The surface that this nanobody covers on spermine N(1)-acetyltransferase 1 from Sauria is a largely hydrophobic patch of helix and strand, bordered by loops and a few charged side chains. All structures and binding effects described here come from computation, and none from experiment. Residues are numbered sequentially along each chain, without an antibody numbering scheme.

The target sequence, possibly one domain of the protein, is: MSSNSLNRFRVRPAEPRDCTEILRLIKELAAFENMPNAVKVTETDLLRDGFGSRPFFQCLIAEANKDDAMQETDIVGFAMYYYTYDPWIGKLLYLEDFYVMDEYRGWGIGTELLKRLSQQSKPTAAACISLLLFGTSHL

The starting nanobody is: EVQLVESGGGVVQPGGSLRLSCVASRITDPLSFVAWYRQTPGNQRDWLATIILESITNYADSVKGRFTVSRDNAKNTVYLQMNSLRPEDTALYYCRDYVRLYWGQGTLVTVSS

In the starting model, CDR1 places Phe33 against the target's Leu95, Phe98, Leu114 and Leu131, while CDR2 rests on the helix carrying Leu114. CDR3 reaches from the target's Leu29, Phe32 and Glu33 to its Arg105 loop. Each step applies several edits to the running best, so individual contributions can only be inferred.

The first step, Pro30Glu + Ser32Ala + Ile56Gly, is predicted to impair binding. It removes the hydroxyl through which CDR1 bonds to the target's Thr111, the CDR2 side chain resting on the target's Ala127, and a proline that may stiffen CDR1. The variant cannot be placed reliably, so its contacts offer no explanation.

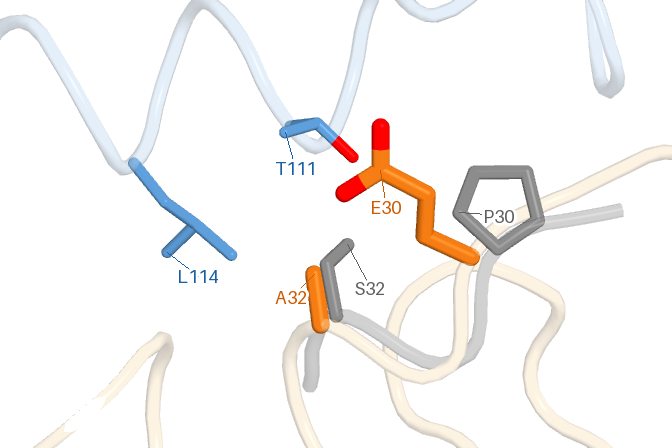
Ser32Ala and Pro30Glu near the target's Thr111 and Leu114, with old side chains gray, new ones orange and target residues blue. Dashes in these pictures mark polar contacts in a single prediction; a bond that most other predictions lack is treated as absent in the text.

With Ser55Trp + Asn58Arg + Arg100Tyr, predicted affinity increases. The two CDR2 replacements only graze the target. In CDR3, Arg100 lay against the target's Arg105 and bonded to it through the backbone, whereas Tyr100 spreads across the target's Val100, Met101, Asp102 and Arg105. An aromatic ring plausibly suits this loop better than a second positive charge. The binder also shifts: its Val99 forms a backbone-to-backbone hydrogen bond with the target's Val100, and its framework residue Val2 reaches the target's Arg105. This becomes the running best.

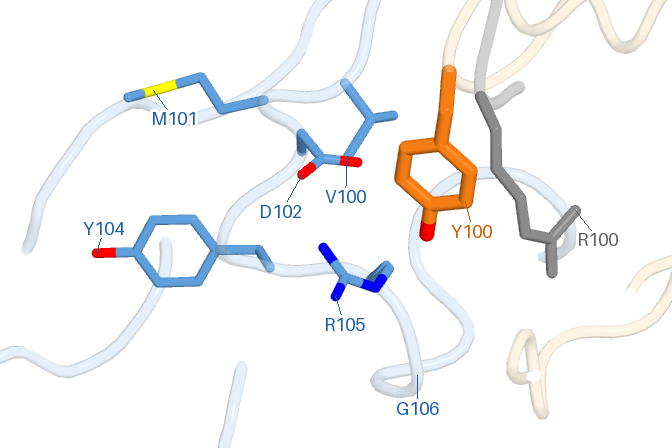
Arg100Tyr beside the target's Val100, Met101, Asp102 and Arg105.

Asp29Ser + Tyr100Phe is computed to be unfavorable. In CDR1, serine loses the aspartate's hydrogen bonds to the target backbone from Gly106 to Gly108. Phe100 keeps the ring but moves from the target's Val100, Met101 and Asp102 toward Arg105 and Gly106, and the backbone bond to the target's Val100 disappears. Either the carboxylate or the hydroxyl could be helping to position the binder.

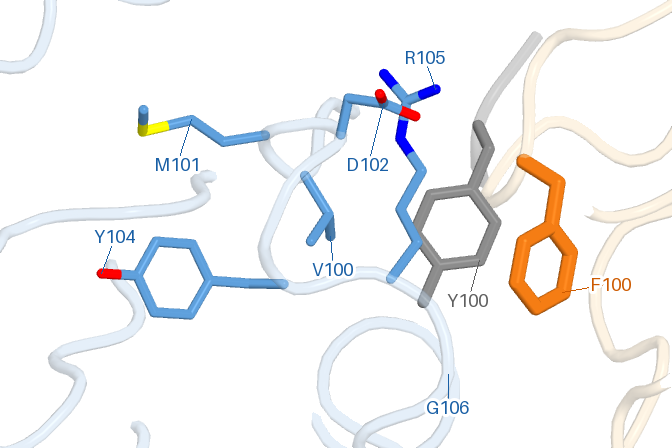
Tyr100Phe with the target's Val100, Arg105 and Gly106.

Predicted affinity also decreases with Tyr98Phe + Tyr100Arg, both in CDR3. Either ring at position 98 makes only marginal contact. The restored arginine keeps just a backbone hydrogen bond to the target's Arg105, and the binder shifts so that Val99 leaves the target's Val100. This reversal supports a role for Tyr100 in the earlier gain.

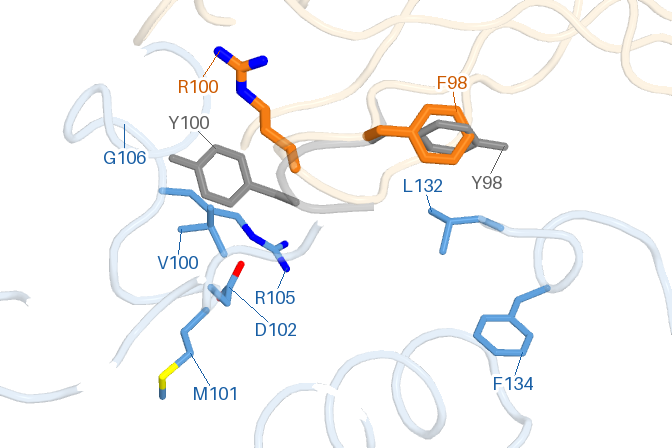
Tyr100Arg and Tyr98Phe with the target's Val100, Arg105 and Phe134.

Trp55Thr + Tyr98Met is predicted to improve binding. In CDR2, the tryptophan only brushed the target's Ser118, and threonine makes no lasting contact. Met98 settles against the target's Leu133, where a flexible nonpolar chain may fit more closely than the rigid tyrosine, which merely skimmed Phe98 and Phe134. Both edits are carried forward.

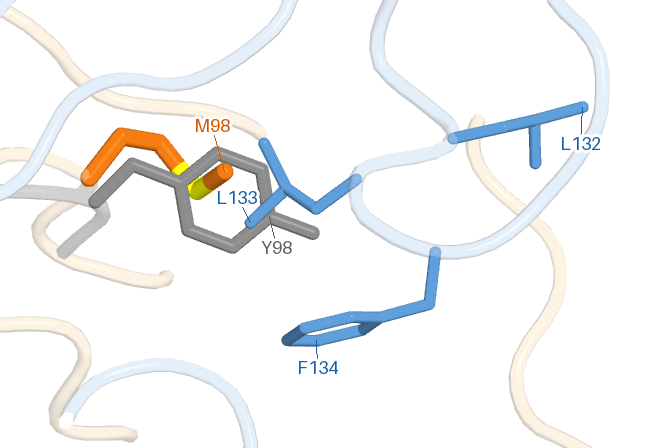
Tyr98Met beside the target's Leu132, Leu133 and Phe134.

Ser32Ala + Arg58Lys leaves predicted affinity essentially unchanged. Alanine gives up the hydrogen bond to the target's Thr111, while lysine, like arginine, stays at the fringe near the target's Ile129. The serine's bond may be worth little, since water can satisfy such polar groups too. The running best stands.

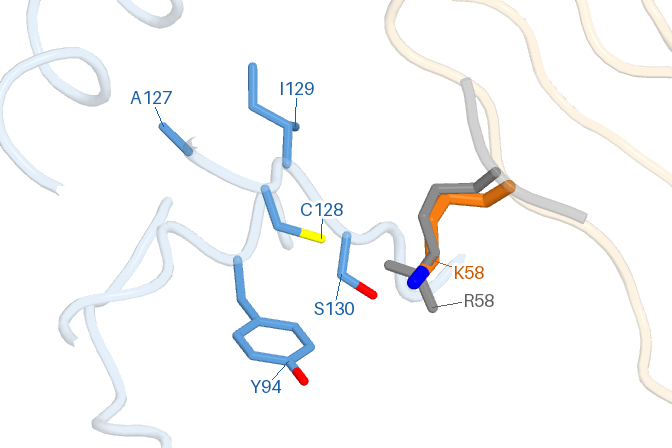
Arg58Lys near the target's Cys128, Ile129 and Ser130.

Enlarging two CDR3 side chains with Val99Met + Leu101Phe is predicted to impair binding. Met99 still touches the target's Phe98 and Gly110 but loses both packing and backbone bonding with Val100. Phe101 reaches only the target's Phe32, where leucine also met Leu29 and Tyr99. The salt bridge from the binder's Arg96 to the target's Glu33 breaks as well, suggesting that extra bulk unseats the loop.

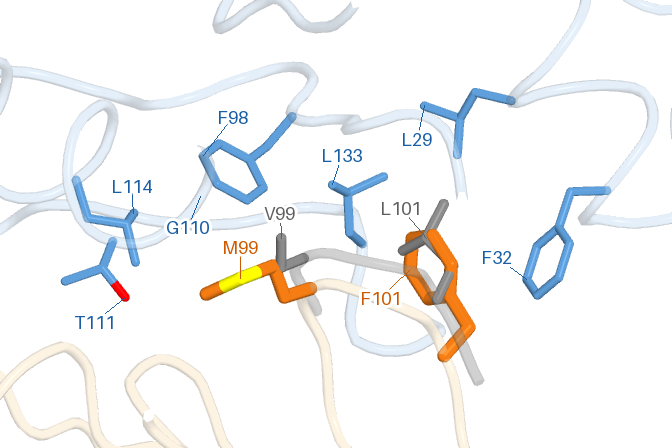
Val99Met and Leu101Phe among the target's Leu29, Phe32, Phe98 and Gly110.

For Leu53Ile + Tyr100His, the computed effect is unfavorable. Isoleucine preserves the CDR2 contacts with the target's Leu114 and Lys115. Histidine retains packing on the target's Val100 and Arg105 and adds hydrogen bonds to the backbone of Val100 and Met101. Apart from the binder's Val2 leaving the target's Arg105, the contacts do little to explain the decline.

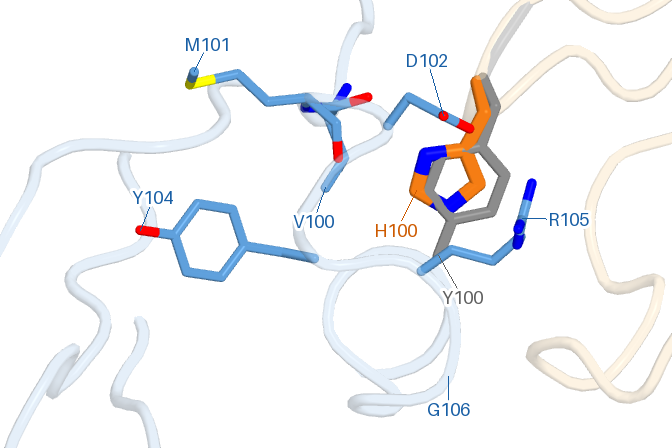
Tyr100His against the target's Val100, Met101 and Arg105.

Predicted affinity decreases sharply with Asp29Tyr + Leu53Gly + Val99Ile, and no dependable bound arrangement emerges. These edits remove the CDR1 carboxylate that bonds to the target backbone, strip the CDR2 side chain from the target's Leu114 and Lys115, and enlarge the CDR3 residue facing its Phe98. Any of them could be responsible.

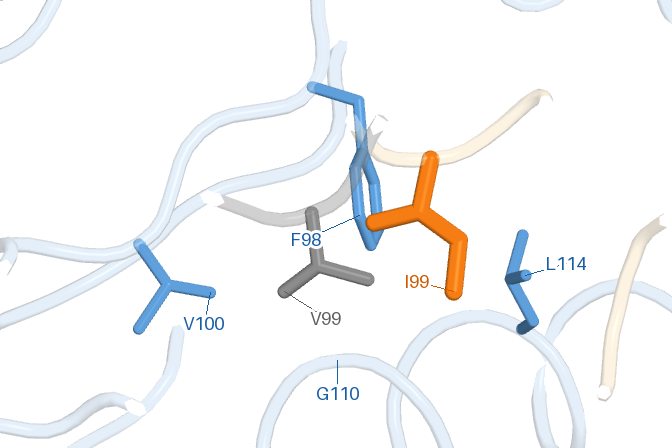
Val99Ile with the target's Phe98, Val100 and Gly110.

Thr28Asp + Leu101Ile is computed to be favorable. Position 28 in CDR1 remains peripheral, although aspartate brings a negative charge near the target's Arg105 loop. Ile101 meets the same target residues as leucine, Leu29, Phe32 and Tyr99, perhaps with a better-fitting branch. The contacts do not account for the gain, and the binder's Asp29 even loses hydrogen bonds to the backbone of the target's Trp107 and Gly108. Both edits join the running best.

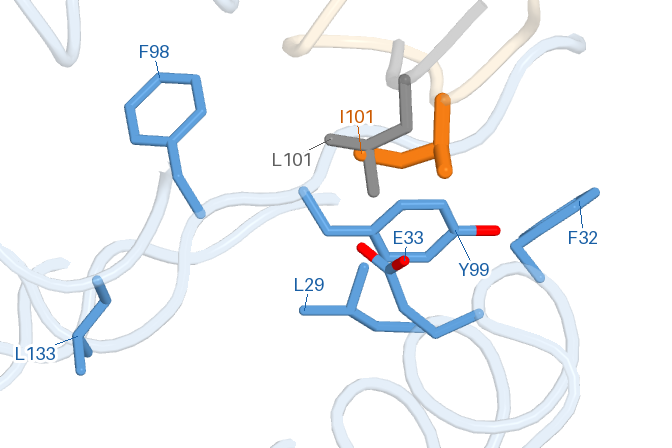
Leu101Ile among the target's Leu29, Phe32 and Tyr99.

Ser32Ala + Phe33Tyr + Thr55Trp is computed to be roughly neutral and is not retained. The bond to the target's Thr111 again disappears, and Trp55 finds no steady partner. Tyr33 keeps the target's Leu95, Phe98 and Leu114 while losing Leu131 and Phe134, so this hydrophobic site appears to tolerate an added hydroxyl.

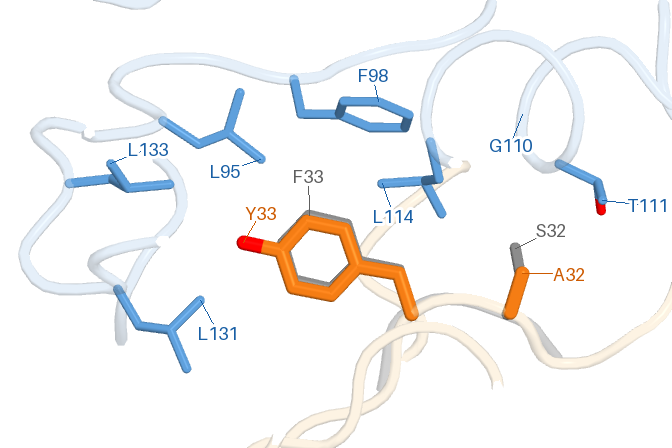
Phe33Tyr and Ser32Ala with the target's Leu95, Phe98, Thr111 and Leu114.

Phe33Leu + Arg58His + Tyr100Ile is predicted to impair binding severely. Leu33 holds only the target's Leu114 and Leu131, losing Leu95, Phe98 and Phe134. Ile100 retains only the target's Arg105, and the binder's Val99 loses its backbone bond, while His58 remains marginal. Smaller aliphatic side chains probably cannot cover the surfaces that the two rings span.

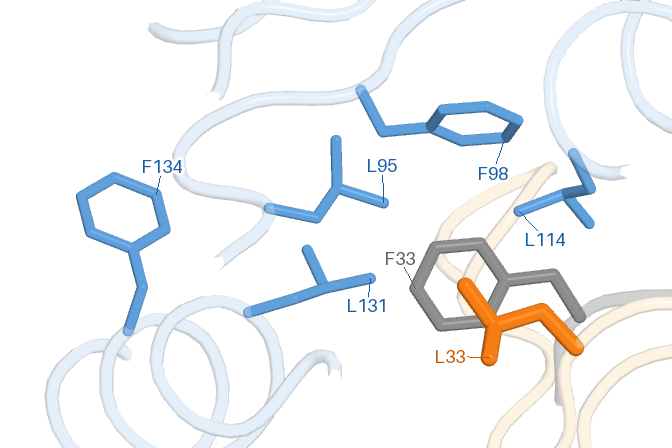
Phe33Leu among the target's Leu95, Phe98, Leu114, Leu131 and Phe134.

A large decrease in predicted affinity follows Asp29Glu + Arg58Asn + Tyr100Arg. Glutamate gains a hydrogen bond to the backbone of the target's Gly106, and asparagine, like arginine, only skims the target near Cys128. Arg100 abandons the target's Val100 and Met101 while staying beside the like-charged Arg105. The binder's Val99 again detaches from the target's Val100, which probably outweighs the new bond.

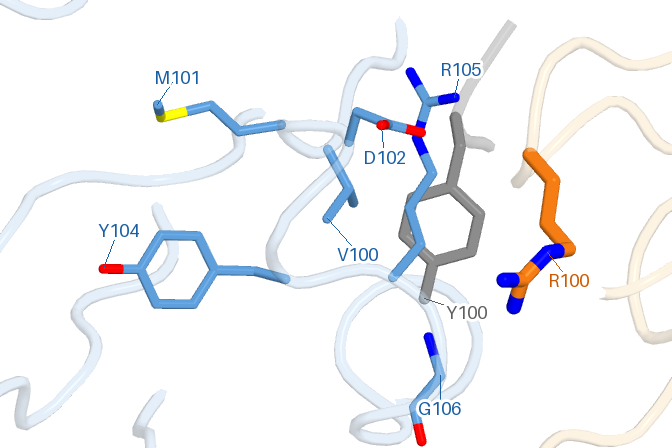
Tyr100Arg near the target's Val100, Met101 and Arg105.

Pro30Glu + Arg96Asn + Tyr102Asp is computed to be unfavorable. Glu30 gains a hydrogen bond to the target's Thr111, but Asn96 forfeits the CDR3 salt bridge to the target's Glu33. Asp102 forms a salt bridge with the target's Arg105, replacing a tyrosine that both bonded to it and lay against it. The new polar pairs apparently do not repay the lost bridge and ring.

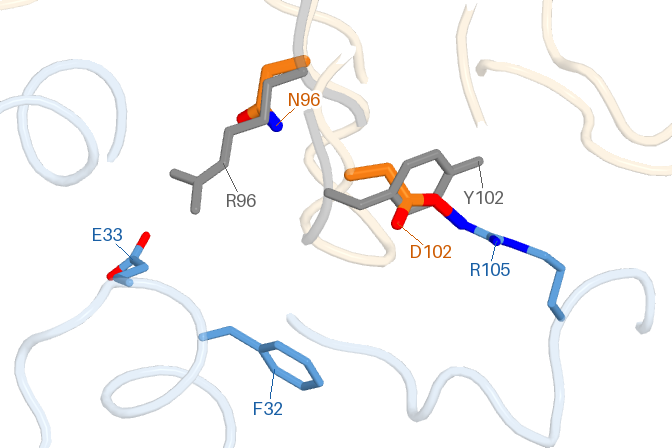
Tyr102Asp and Arg96Asn with the target's Phe32, Glu33 and Arg105.

With Tyr100Trp + Tyr102Gln, predicted affinity decreases steeply. Tryptophan covers the target's Val100, Asp102 and Arg105 but misses Met101, and glutamine keeps the hydrogen bond to Arg105 without the packing. The binder's Val99 loses its backbone bond, and its Ile101 leaves the target's Tyr99. The larger ring may displace CDR3, although the missing Tyr102 ring could matter as much.

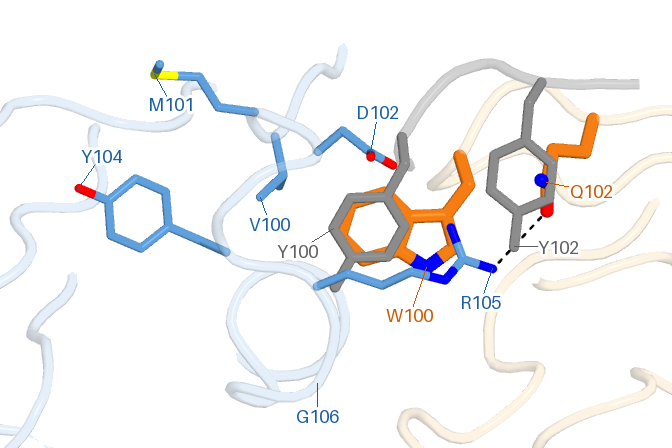
Tyr100Trp and Tyr102Gln beside the target's Val100, Asp102 and Arg105.

Ser32Lys + Leu53Pro is computed to be strongly unfavorable, and the complex cannot be modelled with confidence. A long, charged side chain replaces the small one against the target's Thr111, and proline replaces the leucine on its Leu114 and Lys115. Crowding in CDR1 and backbone distortion in CDR2 are both plausible causes.

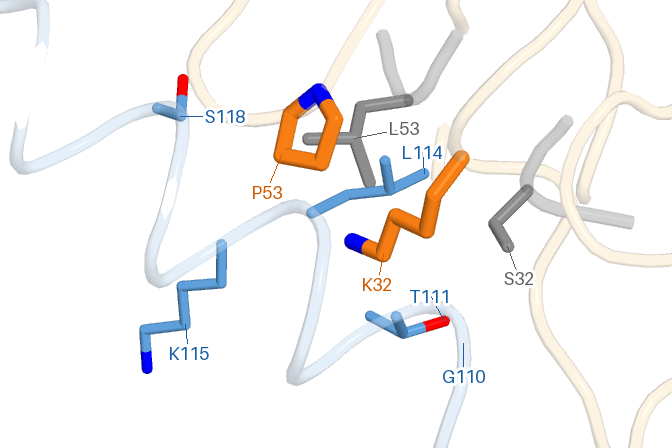
Leu53Pro and Ser32Lys along the target's Thr111, Leu114 and Lys115.

Phe33Tyr + Thr55Trp makes little difference to predicted affinity and is not retained. Tyr33 again keeps the target's Leu95, Phe98 and Leu114, while Trp55 now rests on its Ser118 and Lys122 without evident benefit. The same pair was neutral when combined with Ser32Ala, which suggests that the serine hydroxyl is dispensable.

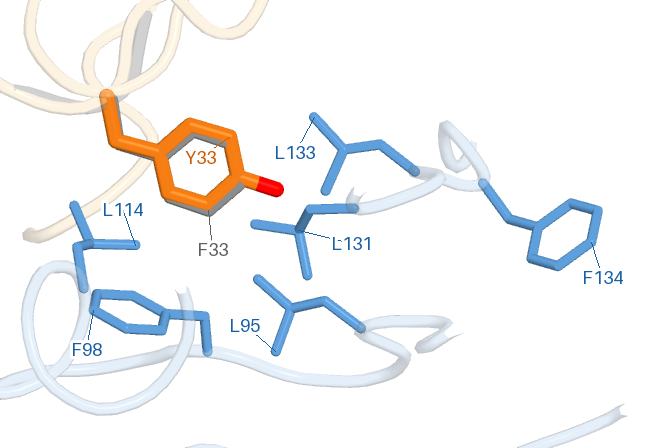
Phe33Tyr with the target's Leu95, Phe98, Leu114 and Leu131.

The best design overall therefore carries Thr28Asp + Ser55Thr + Asn58Arg + Tyr98Met + Arg100Tyr + Leu101Ile. Its interface is modelled with confidence, and its predicted affinity is far higher than that of the starting nanobody.

Its sequence is: EVQLVESGGGVVQPGGSLRLSCVASRIDDPLSFVAWYRQTPGNQRDWLATIILETITRYADSVKGRFTVSRDNAKNTVYLQMNSLRPEDTALYYCRDMVYIYWGQGTLVTVSS

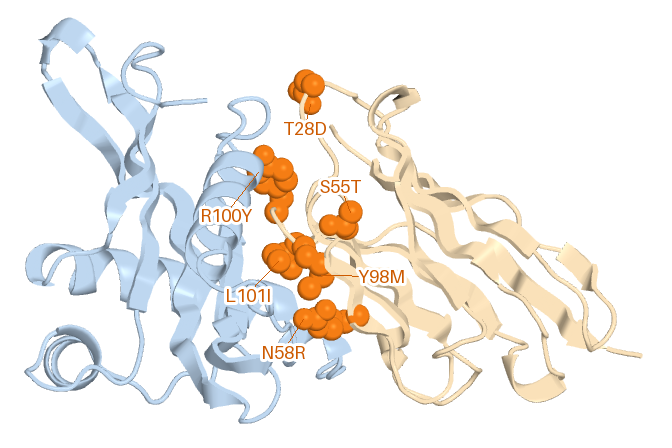
The whole final complex, with the target pale blue, the binder pale orange and side chains that differ from the start as orange spheres.

On this target, the predictions favor a CDR3 that fits closely along the surface. Val99 pairs its backbone with the target's Val100, Tyr100 covers the target's Val100, Met101 and Arg105, and Tyr102 lies against that same arginine. Every variant replacing Tyr100 is computed to be less favorable, though each carries other edits. The loop also appears to need a branched aliphatic residue at 101 against the target's Leu29, Phe32 and Tyr99, flexible Met98 by its Leu133 and Phe134, and Arg96 opposite its Glu33.

Beyond CDR3, the models favor an aromatic ring at binder position 33 over the target's Leu95, Phe98 and Leu114, a small residue at 32, and leucine at 53 on the adjoining helix, while positions 55 and 58 seem more permissive. They argue against extra bulk at 99 and 101, arginine at 100, glycine or proline at 53, and giving up close packing for additional polar bonds.